# Editing a nanobody against a Bacteroidales FAS1 domain-containing protein

The target is a FAS1 domain-containing protein from Bacteroidales, or possibly one domain of it: MKKILLAISIVLTIVSCTTDYNMNNTGLANGKFDGTMYDYFHSDSYNWDSLIIMIDRAGLQDLFNGEVEGYEEITFWGPTNNSIRRWMLEGGTGVPKRLKDLSPEECRKYVMTHVVKGKTMLNDIPRGTINMGSVSGGMTMYGEDNKNEMWVYTEQLPYNGVIDVGAVIIKIRSMRTLVDIDIASCNIEPTTGVVHSLHPNYTLGEL

The starting nanobody, numbered sequentially rather than by an antibody scheme: DVQLVESGGGLVQPGGSLRLSCAASESSFSRRFMAWYRQGPGEQRELVAVIESSGTTEYADSVKGRFTISRDNAKNMVYLLMSNLRPEDTAVYYCNRNEDGPWGQGTQVTVSS

The two are predicted to dock like this:
Amino acid sequence: MKKILLAISIVLTIVSCTTDYNMNNTGLANGKFDGTMYDYFHSDSYNWDSLIIMIDRAGLQDLFNGEVEGYEEITFWGPTNNSIRRWMLEGGTGVPKRLKDLSPEECRKYVMTHVVKGKTMLNDIPRGTINMGSVSGGMTMYGEDNKNEMWVYTEQLPYNGVIDVGAVIIKIRSMRTLVDIDIASCNIEPTTGVVHSLHPNYTLGEL
Amino acid sequence: DVQLVESGGGLVQPGGSLRLSCAASESSFSRRFMAWYRQGPGEQRELVAVIESSGTTEYADSVKGRFTISRDNAKNMVYLLMSNLRPEDTAVYYCNRNEDGPWGQGTQVTVSS
């Protein structure tokens, strides 16, 4: 029993980041994408076309193509079209009605808060717990430019009432805004790093 | 720009019950943890109960088994059901997300025979 459970657990942890989105239907074999992160976004414009507009207006194509020295690999906490739409519809004063109305500097600001140097995969992220609002375990990340603090951690979900046998999921608490952010898909691996897509209920600007 | 409005306090006898409400004016409410605090006369504000965005609840030892925190994400509301109230529960009660945020006016709970 123990030996069989150990083998099964190793296999199960490889594919464990699942949410309301089924990224397994993207056609990616084991999460690897044969191209840069920028190429990956273009391969799935249904999810990423608003982000592409912001990247292009910010002049960040080289960053997402792995062509910037010091950014050979990055981790991207990716806001999808739903997250950008939520921001535009629910934003207060100063939020434009169209992405084309943002300045390049504003586009850079909102994109770079989701960029972290280095490649951090699901298995690199420690378990975390919360007790009476206090966080323990996990790891701290800072977005580029603004150094927005993120507490990033993993949980292993129960399965059929059995603790620690379900999917391992990534969660974020923005320490700047105190908003909790779920991950829709993880470990999307273009040649220039890793993408973890944020849940569609995330609103751009909350990191 | 977040406004937190507490209500439902009042005068109640020992052993009685009250339900406090907190209205929050923000679109990200469902993804934030929320908490109730209380401040008695001459005392520092203390944490009473927490409800996480997941729905998980935790309580200070002094109120376990007597108080229940809950939330309604569709209405942006947090509640505190207080049962078996004691004179030492007398305080102004506040909802917030942490100790640093803007505070509402609170709602007074007085437990007195």
């Amino acid at each position: 029993m123990k030996k069989i459970l150990l083998a099964i657990s190793i296999v199960l942890t490889i594919v464990s980041c699942t949410t309301d989105y089924n990224m397994n239907n993207t056609g990616l074999a084991n999460g690897k994408f044969d191209g840069t992160m920028y190429d990956y976004f273009h391969s799935d414009s249904y999810n990423w076309d608003s982000l592409i507009i912001m990247i292009d207006r910010a002049g960040l194509q080289d960053l997402f193509n792995g062509e910037v020295e010091g950014y050979e690999e990055i981790t991207f906490w990716g806001p999808t079209n739903n997250s950008i739409r939520r921001w535009m519809l629910e934003g207060g004063t100063g939020v434009p009605k169209r992405l084309k109305d943002l300045s390049p500097e504003e586009c850079r600001k909102y994109v770079m808060t989701h960029v972290v140097k280095g490649k951090t995969m699901l298995n690199d992220i420690p378990r975390g717990t919360i007790n009476m609002g206090s966080v323990s375990g996990g790891m701290t990340m800072y977005g580029e430019d603004n150094k927005n603090e993120m507490w990033v951690y993993t949980e292993q979900l129960p399965y059929n009432g059995v603790i620690d046998v379900g999917a391992v999921i990534i969660k974020i608490r923005s320490m700047r805004t105190l908003v909790d952010i779920d991950i829709a898909s993880c470990n999307i691996e273009p040649t220039t790093g890793v993408v973890h897509s944020l849940h569609p209920n995330y609103t751009l600007g909350e990191l | 720009d977040v406004q937190l409005v507490e209500s439902g306090g009042g005068l109640v006898q020992p052993g009685g019950s009250l339900r406090l409400s907190c209205a929050a004016s923000e679109s990200s409410f469902s993804r934030r943890f929320m908490a109730w605090y209380r401040q008695g006369p001459g005392e520092q504000r203390e944490l009473v109960a927490v409800i996480e965005s997941s729905g998980t609840t935790e309580y200070a030892d002094s109120v376990k088994g007597r108080f229940t925190i809950s939330r309604d994400n569709a209405k942006n509301m947090v509640y505190l059901l207080m049962s078996n109230l004691r004179p030492e529960d007398t305080a102004v009660y506040y909802c917030n997300r942490n100790e640093d945020g803007p505070w509402g006016q609170g709602t007074q709970v007085t437990v007195s025979s």

All structures and outcomes here are computed predictions, untested by experiment.

## What does lysine in place of Arg31 do?

The modelled interaction gets stronger, and this variant becomes the parent. In the binder's CDR1 loop, Arg31 forms a salt bridge with the target's Glu206, rests against Val179 and Asn201, and hydrogen-bonds to the backbones of Asp180 and Asn201.

Lysine keeps those bonds and still sits near the target's like-charged Arg86. It trades packing against Asn201 for Glu206 and adds a hydrogen bond to Thr203, while the binder's Ser28 gains one to Glu206. These added polar contacts may explain the gain.

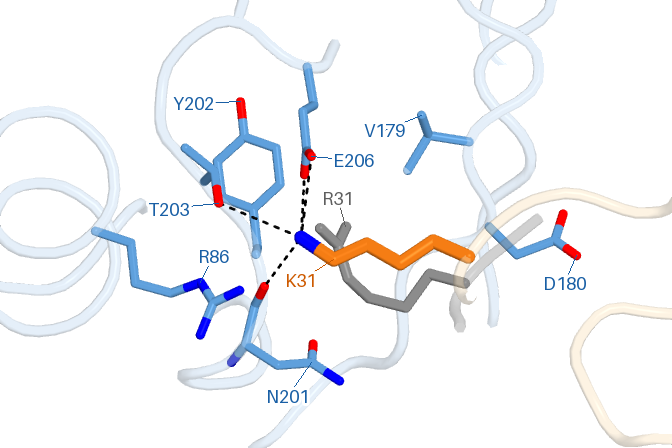
Lysine (orange) in place of Arg31 (gray), with target residues including Arg86, Thr203 and Glu206 in blue. Each close-up shows one of several predicted models, with close polar atoms joined by dashes; the text follows the consensus of the predictions, so the two can differ.

## How does phenylalanine in place of Glu58 fare?

The calculation strongly disfavors it. Glu58, in the binder's CDR2, lies against the target's Asn131 and Met132 and hydrogen-bonds to the Met132 backbone. A phenyl ring cannot make that bond, which may be why the variant has no reliable placement on the target.

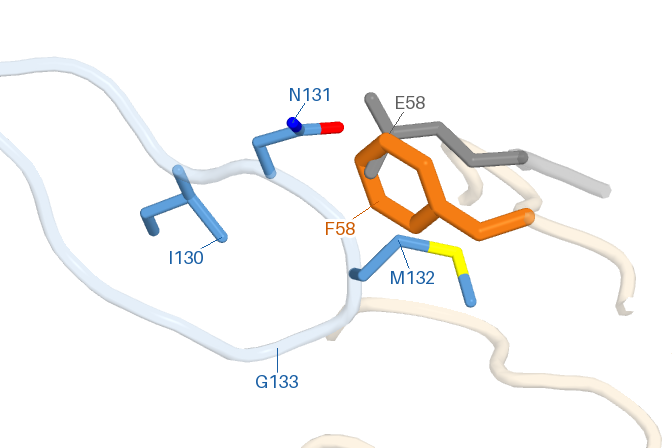
Phenylalanine in place of Glu58, beside the target's Asn131 and Met132.

## What about glycine in place of Lys31?

This variant is predicted to bind far worse. Its position on the target is uncertain, but glycine has no side chain to reach the target's Glu206 or Thr203 as lysine does. It may also loosen the loop.

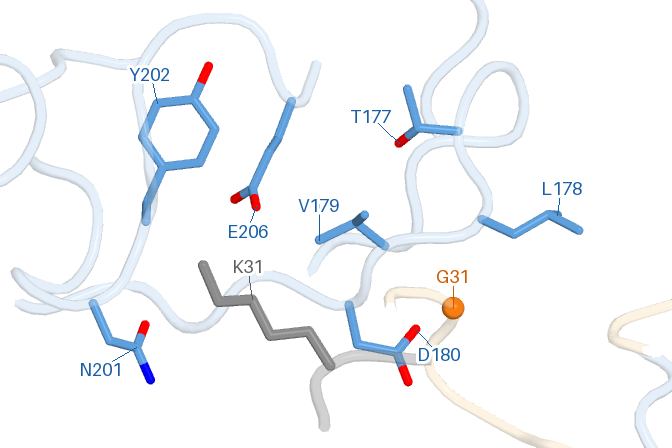
Glycine in place of Lys31, laid onto the parent's pose near the target's Val179, Asn201 and Glu206.

## What happens with proline in place of Asn98?

The modelled interaction gets much weaker. The parent's Asn98, in CDR3, leans on the target's Leu178, whereas the variant yields no trustworthy complex. Proline restricts the backbone and removes its amide hydrogen, so it may distort the loop.

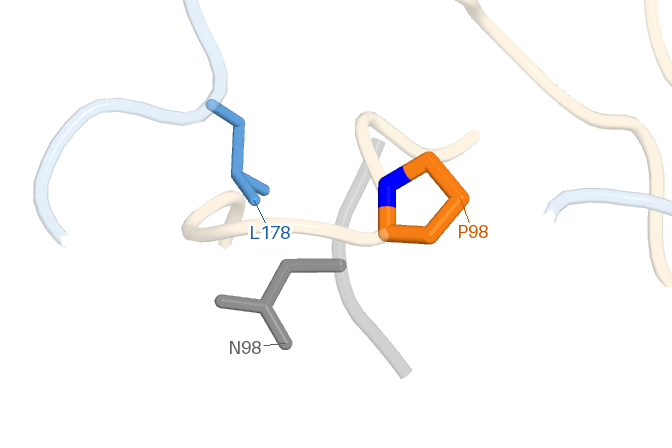
Proline in place of Asn98, overlaid on the parent's pose beside the target's Leu178.

## What is the effect of glycine in place of Ser53?

Predicted binding falls sharply. The binder's Ser53, in CDR2, touches the target's Asp180 and hydrogen-bonds to it. A small hydroxyl suits a carboxylate partner, and losing it, perhaps along with some loop rigidity, could explain why no clear binding mode emerges.

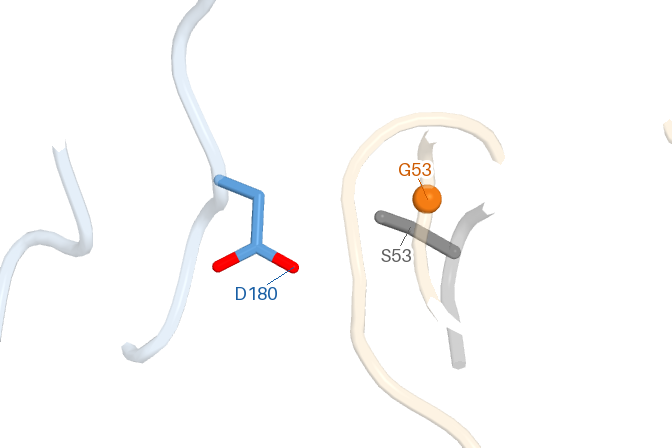
Glycine in place of Ser53, with the target's Asp180.

## How do proline in place of Phe33 and tryptophan in place of Glu58 fare together?

The pair is heavily disfavored by the calculation. It removes both the CDR1 ring that lies against the target's Arg173 and the carboxylate beside the target's Met132 backbone. The resulting model is too uncertain to show new contacts, and either edit could be responsible.

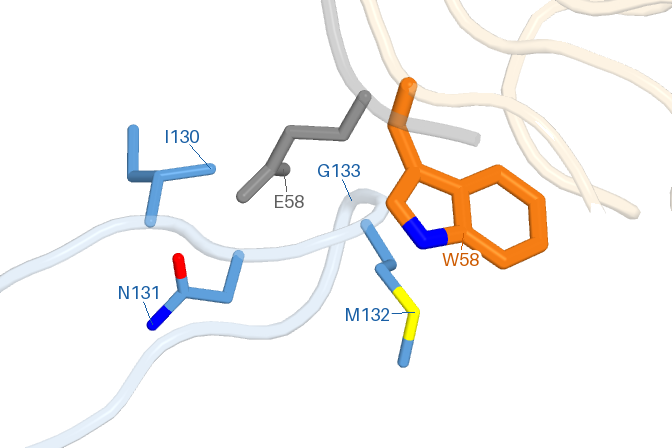
Tryptophan in place of Glu58, near the target's Asn131, Met132 and Gly133.

## What does isoleucine in place of Phe33 do?

It makes the modelled interaction far weaker. Phenylalanine reaches the target's Arg173, but with isoleucine the nanobody cannot be placed reliably. Both are hydrophobic, so shape is a likelier cause: isoleucine is shorter and branches right next to the backbone.

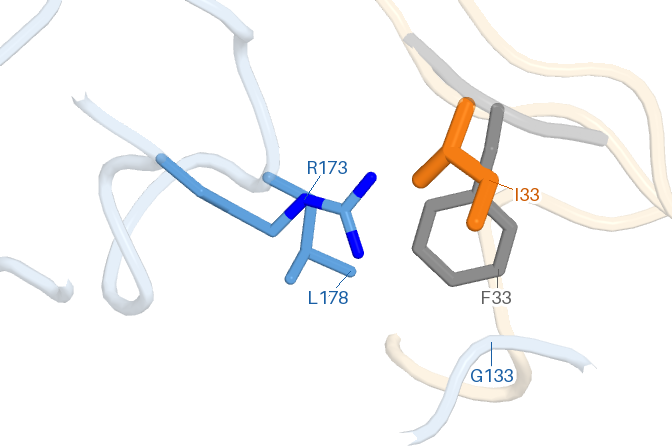
Isoleucine in place of Phe33, with the target's Gly133, Arg173 and Leu178.

## What about histidine in place of Lys31?

Predicted binding is much worse. Histidine is shorter than lysine and mostly uncharged at neutral pH, and the variant has no convincing fit. Taken with glycine and arginine, this suggests that the site needs a long, positive side chain for the target's Glu206.

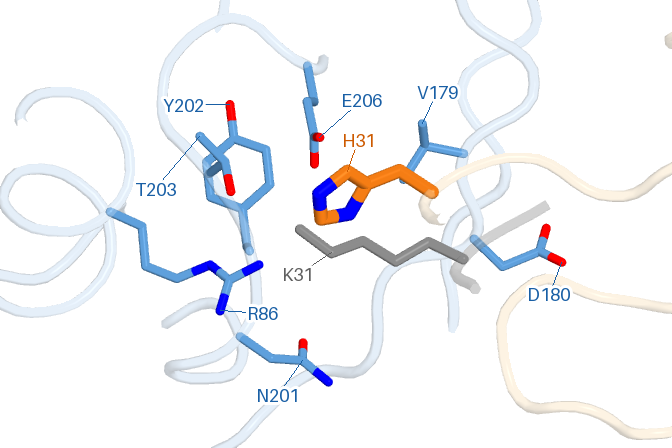
Histidine in place of Lys31, near the target's Arg86, Thr203 and Glu206.

## What comes of isoleucine in place of Phe33 with valine in place of Ser53?

The calculation puts this variant far behind the parent. Valine lacks serine's hydroxyl for the target's Asp180, and isoleucine removes the ring beside Arg173. The new contacts are unresolved, and since isoleucine alone already causes a large loss, valine's share is unknown.

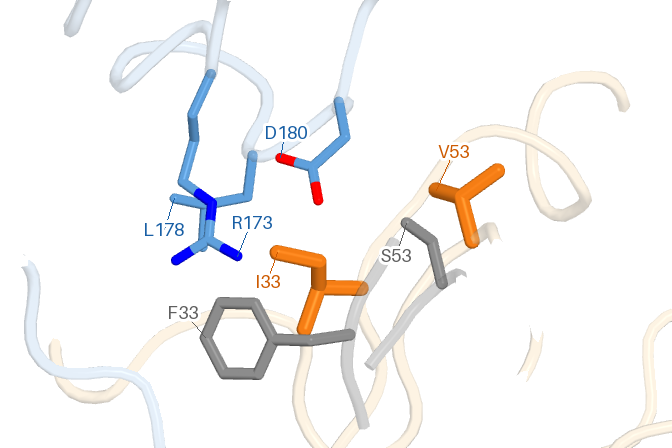
Isoleucine in place of Phe33 and valine in place of Ser53, with the target's Arg173, Leu178 and Asp180.

## How does histidine in place of Glu58 fare?

The modelled interaction gets weaker. Histidine still touches the target's Met132, but loses the hydrogen bond to its backbone and the contact with Asn131. As with phenylalanine, a ring seems a poor substitute for a carboxylate, which readily accepts a hydrogen bond from a backbone amide.

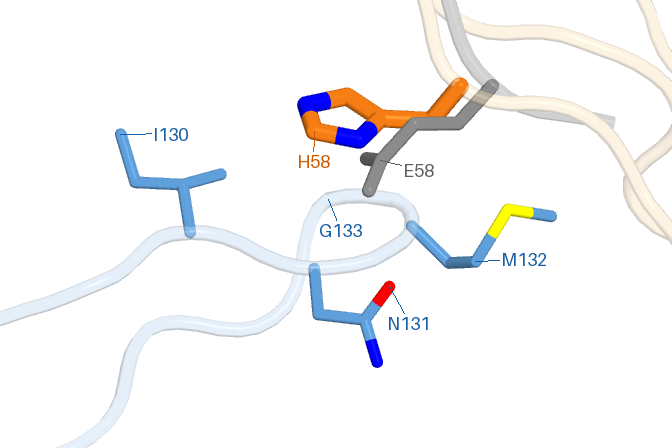
Histidine in place of Glu58, beside the target's Asn131 and Met132.

## What happens with tyrosine in place of Phe33?

This variant is predicted to bind worse. Tyrosine keeps the contact with the target's Arg173 and adds one with Gly133, so the contacts do not explain the loss.

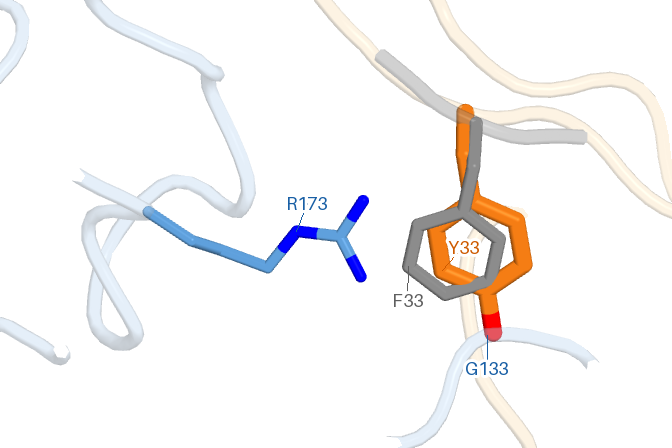
Tyrosine in place of Phe33, with the target's Gly133 and Arg173.

## What does phenylalanine in place of Asn98 do?

It greatly weakens the modelled interaction. A hydrophobic ring might seem a natural partner for the target's Leu178, which asparagine touches, yet no dependable complex results. The ring may be too bulky here, or asparagine may help shape the short CDR3 loop.

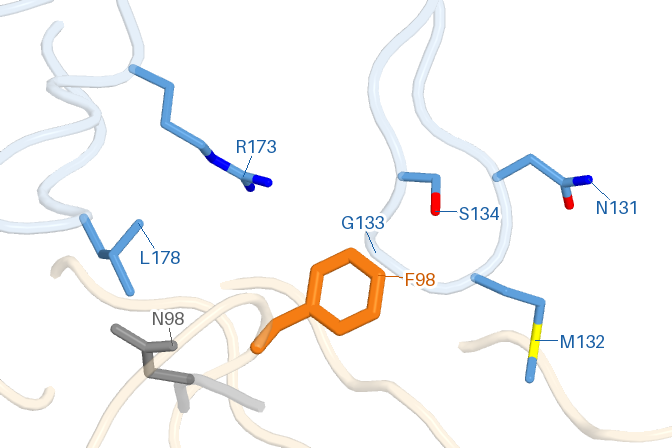
Phenylalanine in place of Asn98, laid onto the parent's pose near the target's Met132, Arg173 and Leu178.

## What happens with methionine in place of Phe33?

The calculation favors it, and this variant, carrying Lys31 and Met33, becomes the parent. Methionine keeps phenylalanine's contact with the target's Arg173 and also reaches Gly133. Tyrosine touches the same residues, so the added contact cannot be the whole reason. A flexible, unbranched chain may settle into this space more easily than a ring or a branched one.

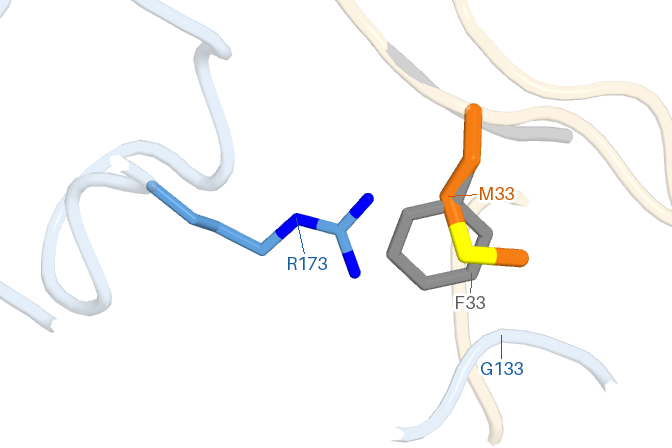
Methionine in place of Phe33, with the target's Gly133 and Arg173.

## What comes of histidine in place of Ser27 with methionine in place of Asn98?

This variant is predicted to bind far worse. In the parent, Ser27 of CDR1 only grazes the target's Glu90, while Asn98 rests on the target's Leu178. The variant's own contacts are unclear. Earlier losses at position 98 make methionine a suspect, but neither edit is tested alone.

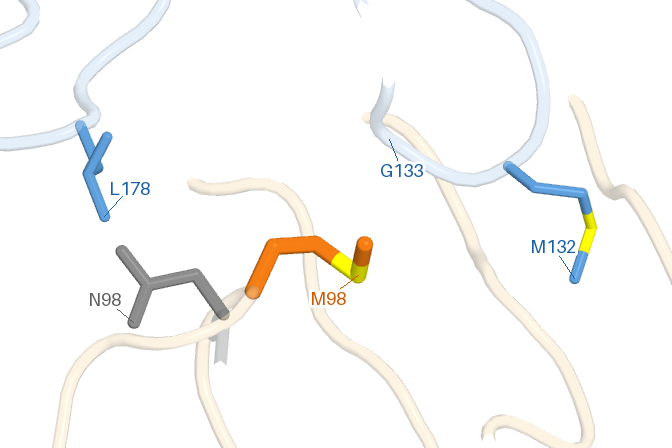
Methionine in place of Asn98, near the target's Met132, Gly133 and Leu178.

## How do glutamine in place of Met33 and aspartate in place of Glu58 fare together?

The modelled interaction gets stronger, and both edits are kept. Where methionine lies against the target's Gly133 and Arg173, glutamine hydrogen-bonds to Arg173, a good partner for its amide oxygen. The shorter aspartate gives up the target's Asn131 but still touches Met132 and bonds to its backbone.

Elsewhere, the binder's Val50 now reaches the target's Gly133, and the binder's Asn98 loses touch with Leu178. The new hydrogen bond may drive the gain, though the two edits' effects cannot be separated.

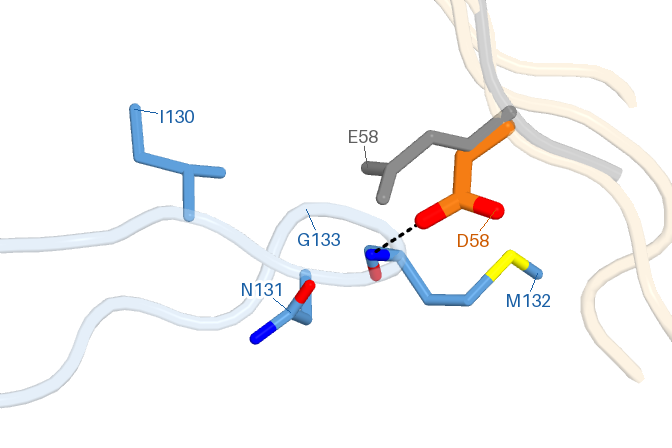
Aspartate in place of Glu58, beside the target's Asn131, Met132 and Gly133.

## What does this target want from a binder?

The best design, predicted to bind far better than the start, has lysine in place of Arg31, glutamine in place of Phe33 and aspartate in place of Glu58: DVQLVESGGGLVQPGGSLRLSCAASESSFSKRQMAWYRQGPGEQRELVAVIESSGTTDYADSVKGRFTISRDNAKNMVYLLMSNLRPEDTAVYYCNRNEDGPWGQGTQVTVSS

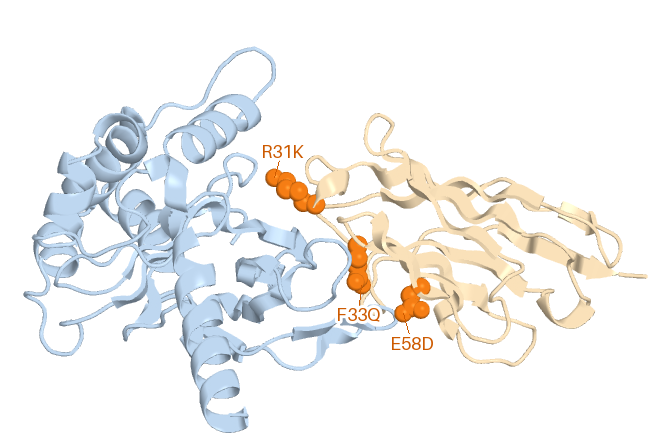
The final complex, with the target in pale blue, the binder in pale orange and the side chains that differ from the start as orange spheres.

The predictions favor an interface carried mainly by CDR1 and CDR2. In CDR1, position 31 needs a long, positive side chain, preferably lysine, for the target's Glu206, which also takes a hydrogen bond from the binder's Ser28. Position 33 does best with a flexible chain that reaches the target's Arg173: methionine, or glutamine when paired with Asp58. In CDR2, the calculation prefers serine at 53 for the target's Asp180 and a carboxylate at 58 for the Met132 backbone.

Several unedited binder residues complete the modelled interface. Arg32 bonds to the target's Thr177 backbone, Glu52 forms a salt bridge with the target's Arg173, and Leu47 and Val50 give the target's Met132 a hydrophobic surface to rest on.

The predictions argue against glycine or histidine at 31, isoleucine or tyrosine at 33, glycine at 53 and aromatic rings at 58. They also favor leaving Asn98 alone: although it ends up without a target contact, every variant that replaces it is predicted to bind far worse.